# Tuning an antibody against a PaaI family thioesterase

The target is a PaaI family thioesterase from a Gemmatimonadota bacterium. The site is a face of β-strands and neighbouring loops, rich in acidic residues and arginines. The binder is an antibody Fv, numbered sequentially along each chain.

Target: MYVSAPVNAFYRPQVSVAPREASIEIDLSPEFHHPLGAAHGSIYFKMLDDAAFFAAASLEREVFLLTASFTIHLFRPVSEGVLRAEGRVLHEGRTQYGAASELFDAQGRRIAAGSGVFLRSRTRLADLEAYRSSAGG

Starting design: VH: QVQLVQSGAEVKKPGASVKVSCKASGYTLTDYQIHWVRQAPGQRPEWMGWITFKTGETKYSQKFQDRVNLTRDTSASTVFMELINLRFEDTAIYYCIRQGMYYPWGQGTLVTVSS VL: EIVLTQSPLSLPVTLGQPASISCRSSQDLDDDNVPTEFNWFQQRPGQSPRRLIYKELNDQSGVPDRFSGSGSGTDFTLRISRVEAEDIGVYYCMQRYELQLTFGQGTRLEIK

Here is the predicted structure of the unmutated complex.
Amino acid sequence: MYVSAPVNAFYRPQVSVAPREASIEIDLSPEFHHPLGAAHGSIYFKMLDDAAFFAAASLEREVFLLTASFTIHLFRPVSEGVLRAEGRVLHEGRTQYGAASELFDAQGRRIAAGSGVFLRSRTRLADLEAYRSSAGG
Amino acid sequence: QVQLVQSGAEVKKPGASVKVSCKASGYTLTDYQIHWVRQAPGQRPEWMGWITFKTGETKYSQKFQDRVNLTRDTSASTVFMELINLRFEDTAIYYCIRQGMYYPWGQGTLVTVSS
Amino acid sequence: EIVLTQSPLSLPVTLGQPASISCRSSQDLDDDNVPTEFNWFQQRPGQSPRRLIYKELNDQSGVPDRFSGSGSGTDFTLRISRVEAEDIGVYYCMQRYELQLTFGQGTRLEIK
């Protein structure tokens, strides 16, 4: 029996991507809250990982990226308002990208931070787009 | 790419006011914080205050709280800094800065106070 | 009120040699167990300052590898392992505390 099972995360981000950087914004809602009133920790991880991922993906033209590792540090909880994650590329290698991200509350307080490594996969972006187009329609 | 584009240079007399605009381009996000600093020639940047774009919440430096007003126009993606009761020592380059990982700065707006 | 004190204020260096800039905060930073990290900005002649970005997780990013930052508590150091001509300018430390920005006096780096 999972305590987090009754809380269905409803993820509706606004996303902005530019070369080497990305931003993600979400309005917190009660559906994201931990039973103790703060947003569920998985939302913080998802925002940080996605922001770093989109920053890295902005440079990748051929293949889908996979998160090889991603480490986060949680500084403080947030219960309401808008969360904003910002991601940036740290380095660009032949087989991988390093990227980092930071999470801010509505007043610009740092809520959490993360960094990780994203590997180039065998899955081509062209194949993924074809799958989505076929599946949707 | 994100850019912060400020209004042009201004020349003012002592006692007047100035209103500097800062427009963010290339952005669709609605919740970001804009700081304002000024830099007199050869001096360090000096913090004046910030405004949150989405809610309009502000915080001012104690030095400037009686003379600075920060506002925004959400439909134009623009924030404004108004400084009243200008003095000769207010001559400086005024910068807007978006809070975040990169801290992008606007190009600066020279305000010259002279009689 | 926090005061940031940089040393030296003027730093002439020979190309290819190392450089080191110190910044000291008047207060030990404490904010709800959230680590506060000093930011370093570079202002080249005639330009707006730009952030020399350092990660809280010991990764250095966004700048050439010759730049590194270190420090804790009230004392922070920016180090350039080999100075190049493009490094000429003024370097500022900056601290964000209680959502306010405080800058050091600046260190002018010049080539001898």
């Amino acid at each position: 029996m999972y305590v987090s099972a009754p809380v269905n995360a409803f993820y509706r981000p606004q996303v902005s991507v530019a070369p080497r950087e990305a931003s993600i914004e979400i309005d917190l809602s009660p559906e994201f809250h931990h039973p103790l009133g703060a947003a569920h920790g998985s939302i913080y991880f998802k925002m940080l990982d996605d922001a770093a991922f989109f920053a890295a993906a902005s440079l990748e033209r051929e293949v889908f990226l996979l998160t090889a590792s991603f480490t986060i540090h949680l500084f403080r909880p947030v219960s309401e308002g808008v969360l904003r994650a910002e991601g940036r590329v740290l380095h660009e290698g032949r087989t991988q990208y390093g990227a980092a991200s930071e999470l801010f509350d509505a007043q610009g307080r740092r809520i959490a931070a993360g960094s990780g490594v994203f590997l180039r996969s065998r899955t081509r972006l062209a194949d993924l787009e074809a799958y989505r187009s076929s599946a949707g329609g | 790419q994100v850019q912060l584009v400020q209004s042009g240079a201004e020349v003012k007399k002592p006692g007047a006011s100035v209103k500097v605009s800062c427009k963010a381009s290339g952005y669709t996000l609605t919740d970001y914080q804009i700081h304002w600093v000024r830099q007199a020639p050869g001096q360090r940047p000096e913090w004046m205050g910030w405004i949150t774009f989405k809610t309009g919440e502000t915080k001012y430096s104690q030095k400037f709280q009686d003379r600075v007003n920060l506002t925004r126009d959400t439909s134009a993606s623009t924030v404004f800094m108004e400084l009243i009761n200008l003095r000769f020592e207010d001559t400086a380059i005024y910068y807007c800065i978006r809070q975040g990982m990169y801290y992008p700065w606007g190009q600066g707006t020279l305000v010259t106070v002279s009689s | 009120e926090i005061v940031l004190t940089q040393s030296p204020l003027s730093l002439p260096v020979t190309l290819g040699q190392p450089a080191s800039i110190s910044c000291r905060s008047s207060q030990d930073l404490d904010d709800d167990n959230v680590p506060t990290e000093f930011n370093w900005f570079q202002q080249r002649p005639g330009q707006s300052p730009r952030r020399l970005i350092y990660k809280e997780l010991n990764d250095q990013s966004g700048v050439p590898d010759r730049f590194s930052g270190s420090g804790s508590g009230t004392d922070f150091t920016l180090r350039i392992s080999r100075v190049e001509a493009e490094d000429i300018g003024v370097y500022y430390c900056m601290q964000r505390y209680e959502l306010q920005l405080t800058f050091g006096q600046g260190t002018r780096l010049e080539i001898k």

All structures and binding changes here are computed predictions, not observations. Each trial modifies the parent, the best design so far.

## Trial 1: heavy-chain D31G + K54Y + light-chain V34P

Does this variant improve on the starting design?

Result: Yes, a predicted improvement. In CDR-H1, heavy-chain G31 keeps its backbone hydrogen bond to target E25 and adds one to R84. In CDR-H2, Y54 trades a salt bridge with target D27 for a hydrogen bond and packing against D27 and V82. Light-chain P34 still touches target F75. All three carry forward, sharing the credit.

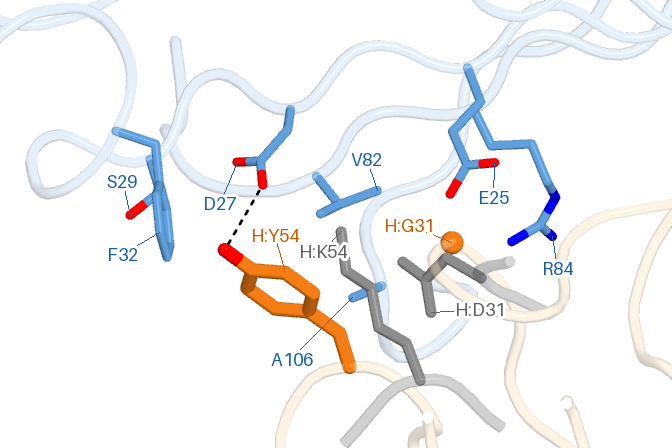
Heavy-chain D31G + K54Y near target E25, D27, V82 and R84, with old side chains gray, new ones orange and target residues blue. Only one of the repeated predictions is pictured each time, with dashes for its possible hydrogen bonds; only those that persist from model to model count as bonds in the text.

## Trial 2: heavy-chain Y102L + light-chain Y54F + N58I

What would you anticipate from these replacements?

Result: A predicted decline. In CDR-H3, heavy-chain L102 cannot make tyrosine's hydrogen bond to the target G87 backbone. Light-chain F54, in the framework, loses its hold on target E102. Light-chain I58 gains packing on target R88, but the pose shifts. The missing hydroxyls may be responsible.

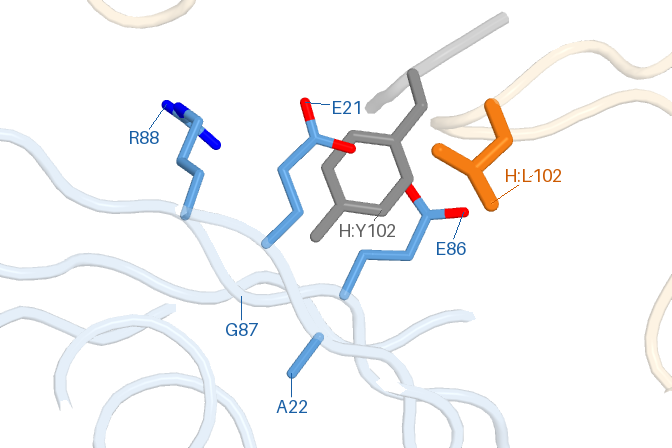
Heavy-chain Y102L beside target E21, E86 and G87.

## Trial 3: heavy-chain Y32A

Would switching to Y32A improve our hit?

Result: No, a large predicted setback, with no reliable pose. The parent's CDR-H1 tyrosine rests against target R84. Aromatic rings pair well with arginine, and alanine probably leaves that surface unsupported.

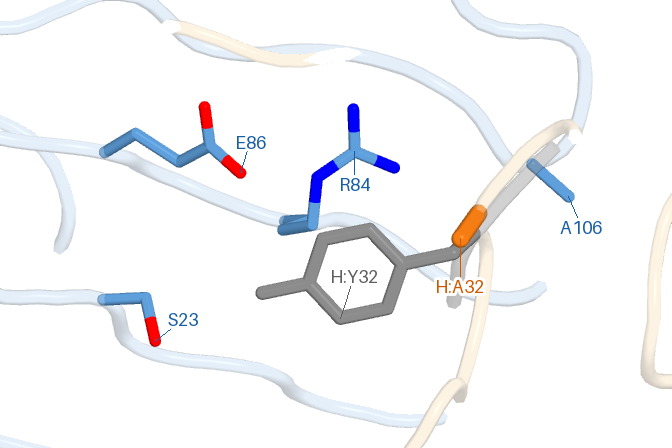
Heavy-chain Y32A overlaid on the parent's pose, near target R84 and E86.

## Trial 4: heavy-chain Y32G + Q99S + G100H

How do these replacements affect the favourability of binding?

Result: It drops sharply in the prediction, leaving the pose uncertain. Heavy-chain Y32 loses its ring again, which may suffice. In CDR-H3, serine is probably too short to reproduce Q99's contacts with target R84 and F104, while histidine may crowd G100's space.

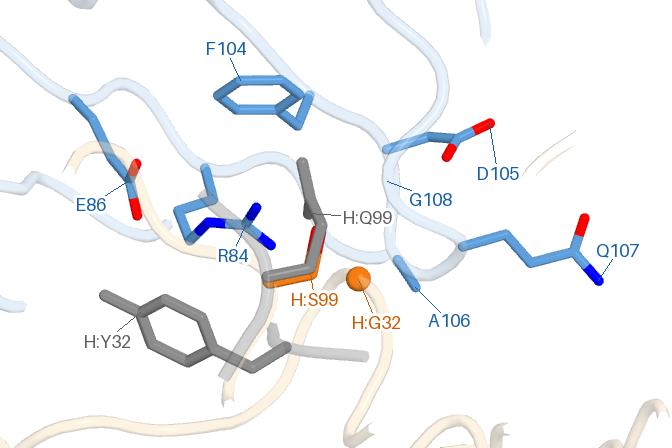
Heavy-chain Y32G + Q99S overlaid on the parent's pose, near target R84 and F104.

## Trial 5: heavy-chain Q33H

Is Q33H an improvement over the parent?

Result: No, a big predicted step backward, without a dependable pose. This CDR-H1 glutamine packs against target Q107 and hydrogen-bonds to its backbone. A rigid histidine ring may miss that geometry.

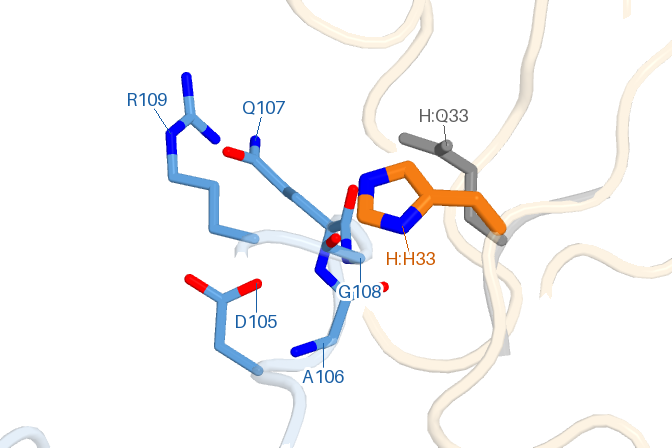
Heavy-chain Q33H overlaid on the parent's pose, beside target Q107.

## Trial 6: heavy-chain G31L

If you tried G31L, what would you expect?

Result: A steep predicted decline, and no convincing pose. Heavy-chain G31 binds target E25 and R84 through its backbone. The starting aspartate fitted here, but bulky leucine may obstruct that close approach.

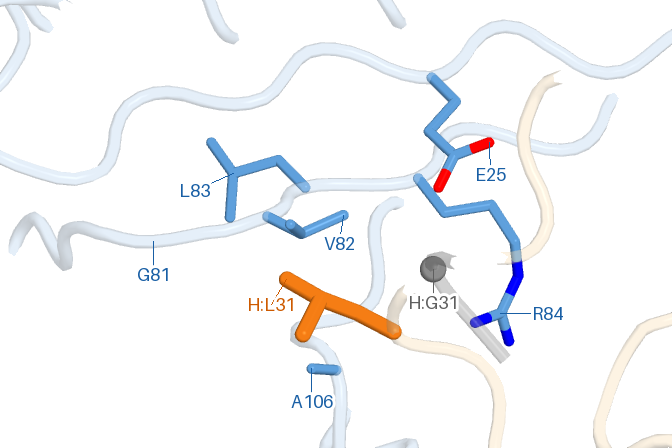
Heavy-chain G31L overlaid on the parent's pose, near target E25, V82 and R84.

## Trial 7: heavy-chain G100L + light-chain Y54R + R96L

Would swapping in this variant improve our hit?

Result: No, a major predicted setback, with the pose unresolved. Heavy-chain L100 adds bulk where glycine skims the target. The light-chain replacements remove Y54, bonded to target E102, and CDR-L3's R96, bonded to the target G108 backbone. Any could be responsible.

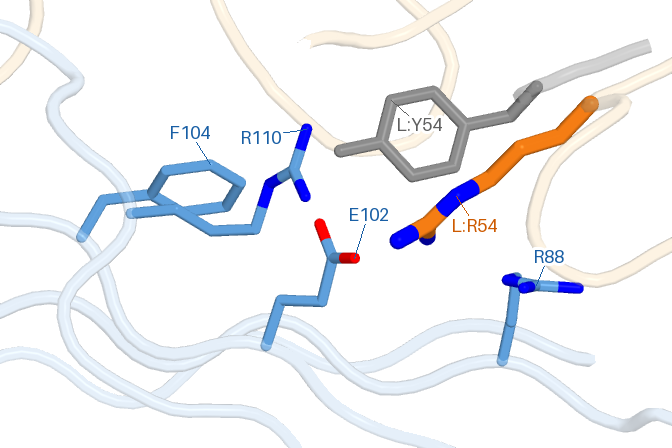
Light-chain Y54R overlaid on the parent's pose, near target R88, E102 and R110.

## Trial 8: heavy-chain T52S

What does T52S do to the favourability of binding?

Result: It falls steeply in the model, and no trustworthy pose emerges. This CDR-H2 threonine leans on target A106 and Q107. Serine lacks its methyl group, but the contacts don't explain so large an effect.

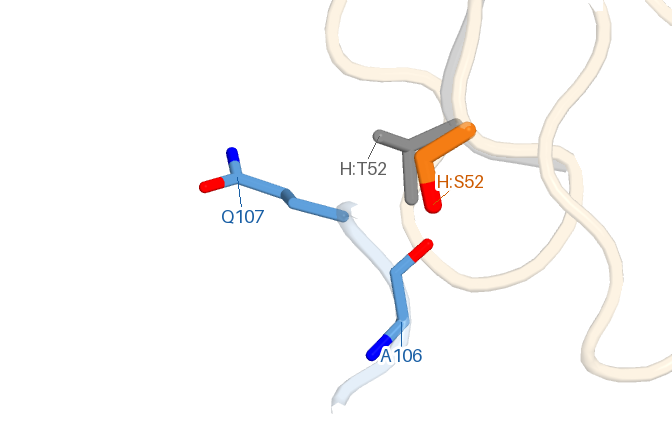
Heavy-chain T52S overlaid on the parent's pose, beside target A106 and Q107.

## Trial 9: heavy-chain Y102S + light-chain P34F + Y54H

Is this variant better than the parent?

Result: No, it is predicted to be on par, so the parent stays. Heavy-chain S102 gives up most of tyrosine's contacts. Light-chain F34, in CDR-L1, packs against target F75 and R76, and light-chain H54 preserves the hydrogen bond to target E102. Heavy-chain Y102 may be dispensable, or the other replacements may compensate.

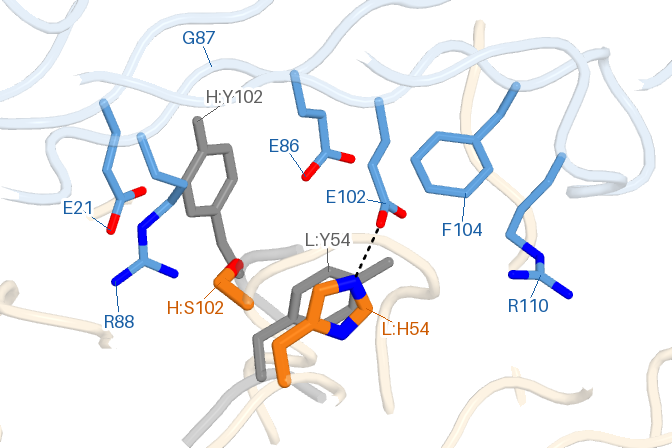
Heavy-chain Y102S + light-chain Y54H near target E21, E86 and E102.

## Trial 10: heavy-chain T30R

What outcome would you anticipate for T30R?

Result: A predicted improvement. The CDR-H1 threonine only grazes the target, whereas arginine forms salt bridges with both target E25 and D27. Matching this acidic patch apparently outweighs heavy-chain Y54 losing contact with D27. T30R joins the parent.

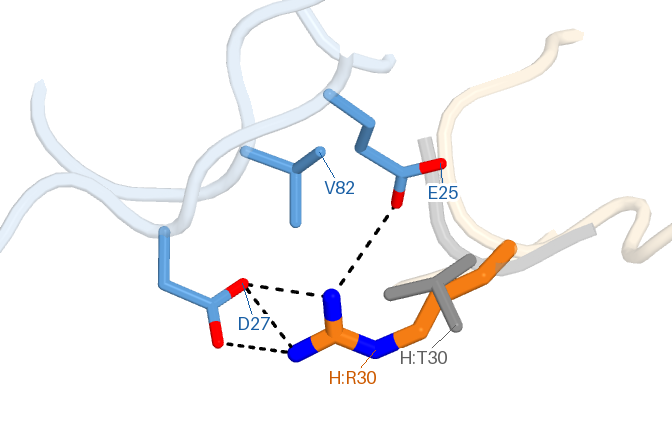
Heavy-chain T30R beside target E25 and D27.

## Trial 11: heavy-chain Q99T + light-chain Q60A + R96D

Would moving to this variant improve our hit?

Result: No, a predicted setback. The shorter heavy-chain T99 loses its hydrogen bonds to target R84 and packing on F104. Light-chain D96 drops the bond to the target G108 backbone. Light-chain position 60 makes no lasting contact either way, so the other two are likelier causes.

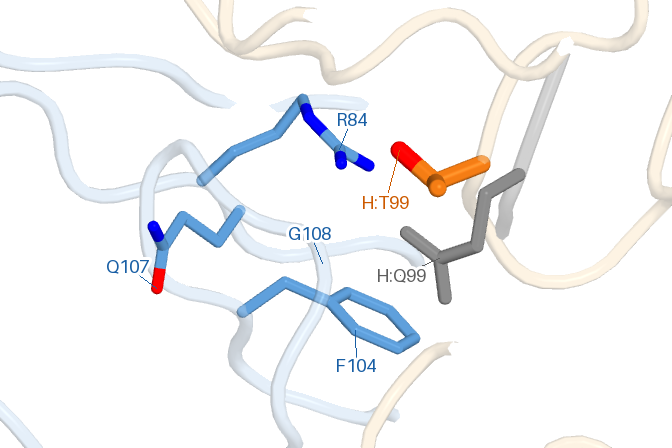
Heavy-chain Q99T near target R84, F104 and G108.

## Trial 12: heavy-chain T52A + light-chain P35D + N58E

How is the favourability of binding affected here?

Result: It goes up in the prediction. In CDR-L1, light-chain D35 adds a salt bridge with target R76 and packing on R109, still bonding to R110's backbone. Acid suits these basic loops, though its effect isn't isolated. Heavy-chain A52 stays against target Q107, and light-chain E58 just brushes target L90. All three carry forward.

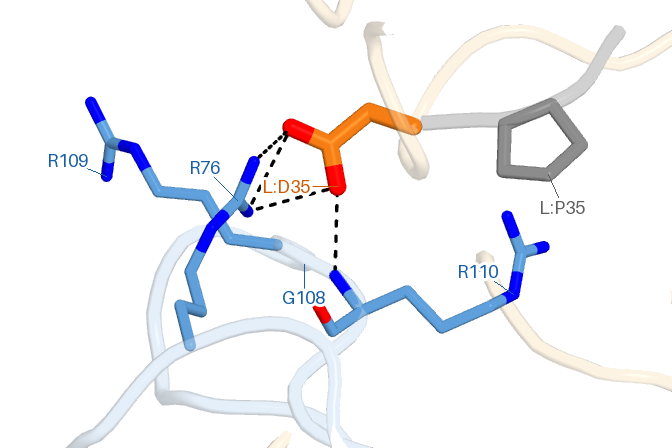
Light-chain P35D near target R76, R109 and R110, with the earlier binder overlaid on the new pose.

## Trial 13: heavy-chain M101R

Does M101R improve on the parent?

Result: No, a predicted step backward. This CDR-H3 methionine lies across target E86, G87, R88, S101 and E102. Arginine keeps the backbone bond to E86 but sheds most packing and probably repels R88. Heavy-chain R98 also loses its salt bridge with target E86.

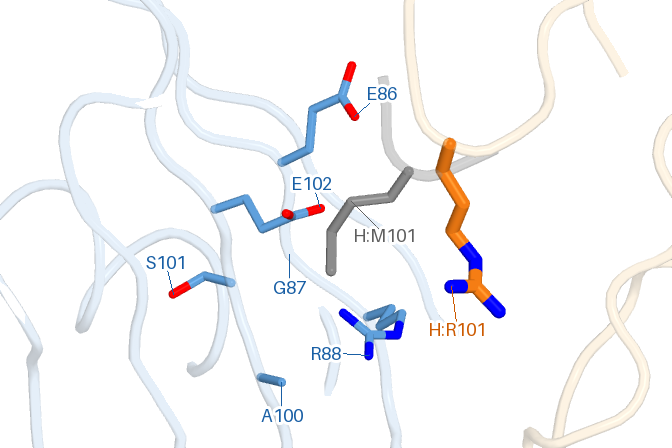
Heavy-chain M101R near target E86, R88 and E102.

## Trial 14: heavy-chain R30I + light-chain D59N + L99I

If you tried these together, what would you expect?

Result: A predicted decline, with a shifted pose. Heavy-chain I30 cannot form salt bridges with target E25 and D27, and neutral light-chain N59, in CDR-L2, loses one with target R88. Light-chain I99 slips off target R109. Lost charge pairing is a plausible cause.

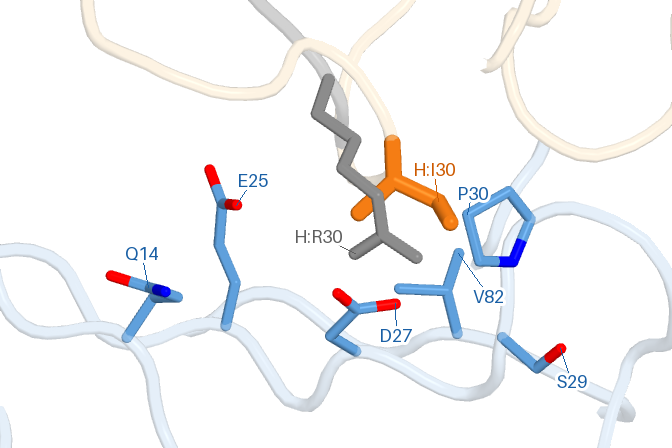
Heavy-chain R30I near target E25, D27 and V82.

## Trial 15: heavy-chain A52E + R98N + light-chain Y54Q

Would adopting this variant improve our hit?

Result: No, a large predicted setback. Heavy-chain N98 forfeits the salt bridge with target E86, and heavy-chain E52 touches target A106 instead of Q107. Light-chain Q54 loses tyrosine's hydrogen bonds to target E102 and R110. The blame cannot be divided.

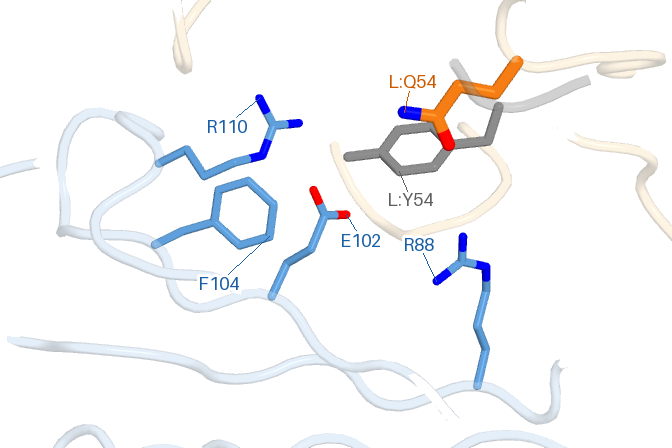
Light-chain Y54Q near target R88, E102 and R110.

## The best design and what the target wants

Trial 12 gives the overall best, predicted to bind far better than the start. It carries heavy-chain T30R + D31G + T52A + K54Y and light-chain V34P + P35D + N58E.

Final design: VH: QVQLVQSGAEVKKPGASVKVSCKASGYTLRGYQIHWVRQAPGQRPEWMGWIAFYTGETKYSQKFQDRVNLTRDTSASTVFMELINLRFEDTAIYYCIRQGMYYPWGQGTLVTVSS VL: EIVLTQSPLSLPVTLGQPASISCRSSQDLDDDNPDTEFNWFQQRPGQSPRRLIYKELEDQSGVPDRFSGSGSGTDFTLRISRVEAEDIGVYYCMQRYELQLTFGQGTRLEIK

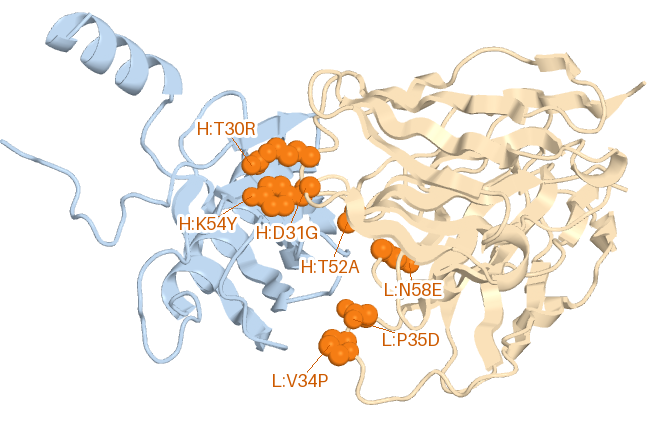
The final complex, target pale blue and binder pale orange, with side chains that differ from the start as orange spheres.

On the heavy chain, the predictions favor arginine at 30 facing target E25 and D27, glycine at 31, tyrosine at 32 against target R84, glutamine at 33 for target Q107, and methionine at 101 across the strands. These positions have the clearest evidence, from single replacements.

Combined replacements more tentatively support heavy-chain R98 for target E86 and Q99 for target R84. On the light chain, they favor acids at 35 and 59 facing target arginines, and tyrosine or histidine at 54 to hydrogen-bond with target E102.

The predictions argue against leucine at heavy-chain 31, stripping the ring at 32, histidine at 33, positive charge at 101 and, less certainly, bulk at 100. Conservative replacements also need checking: heavy-chain 52 accepts alanine in combination, yet serine alone sharply weakens predicted binding.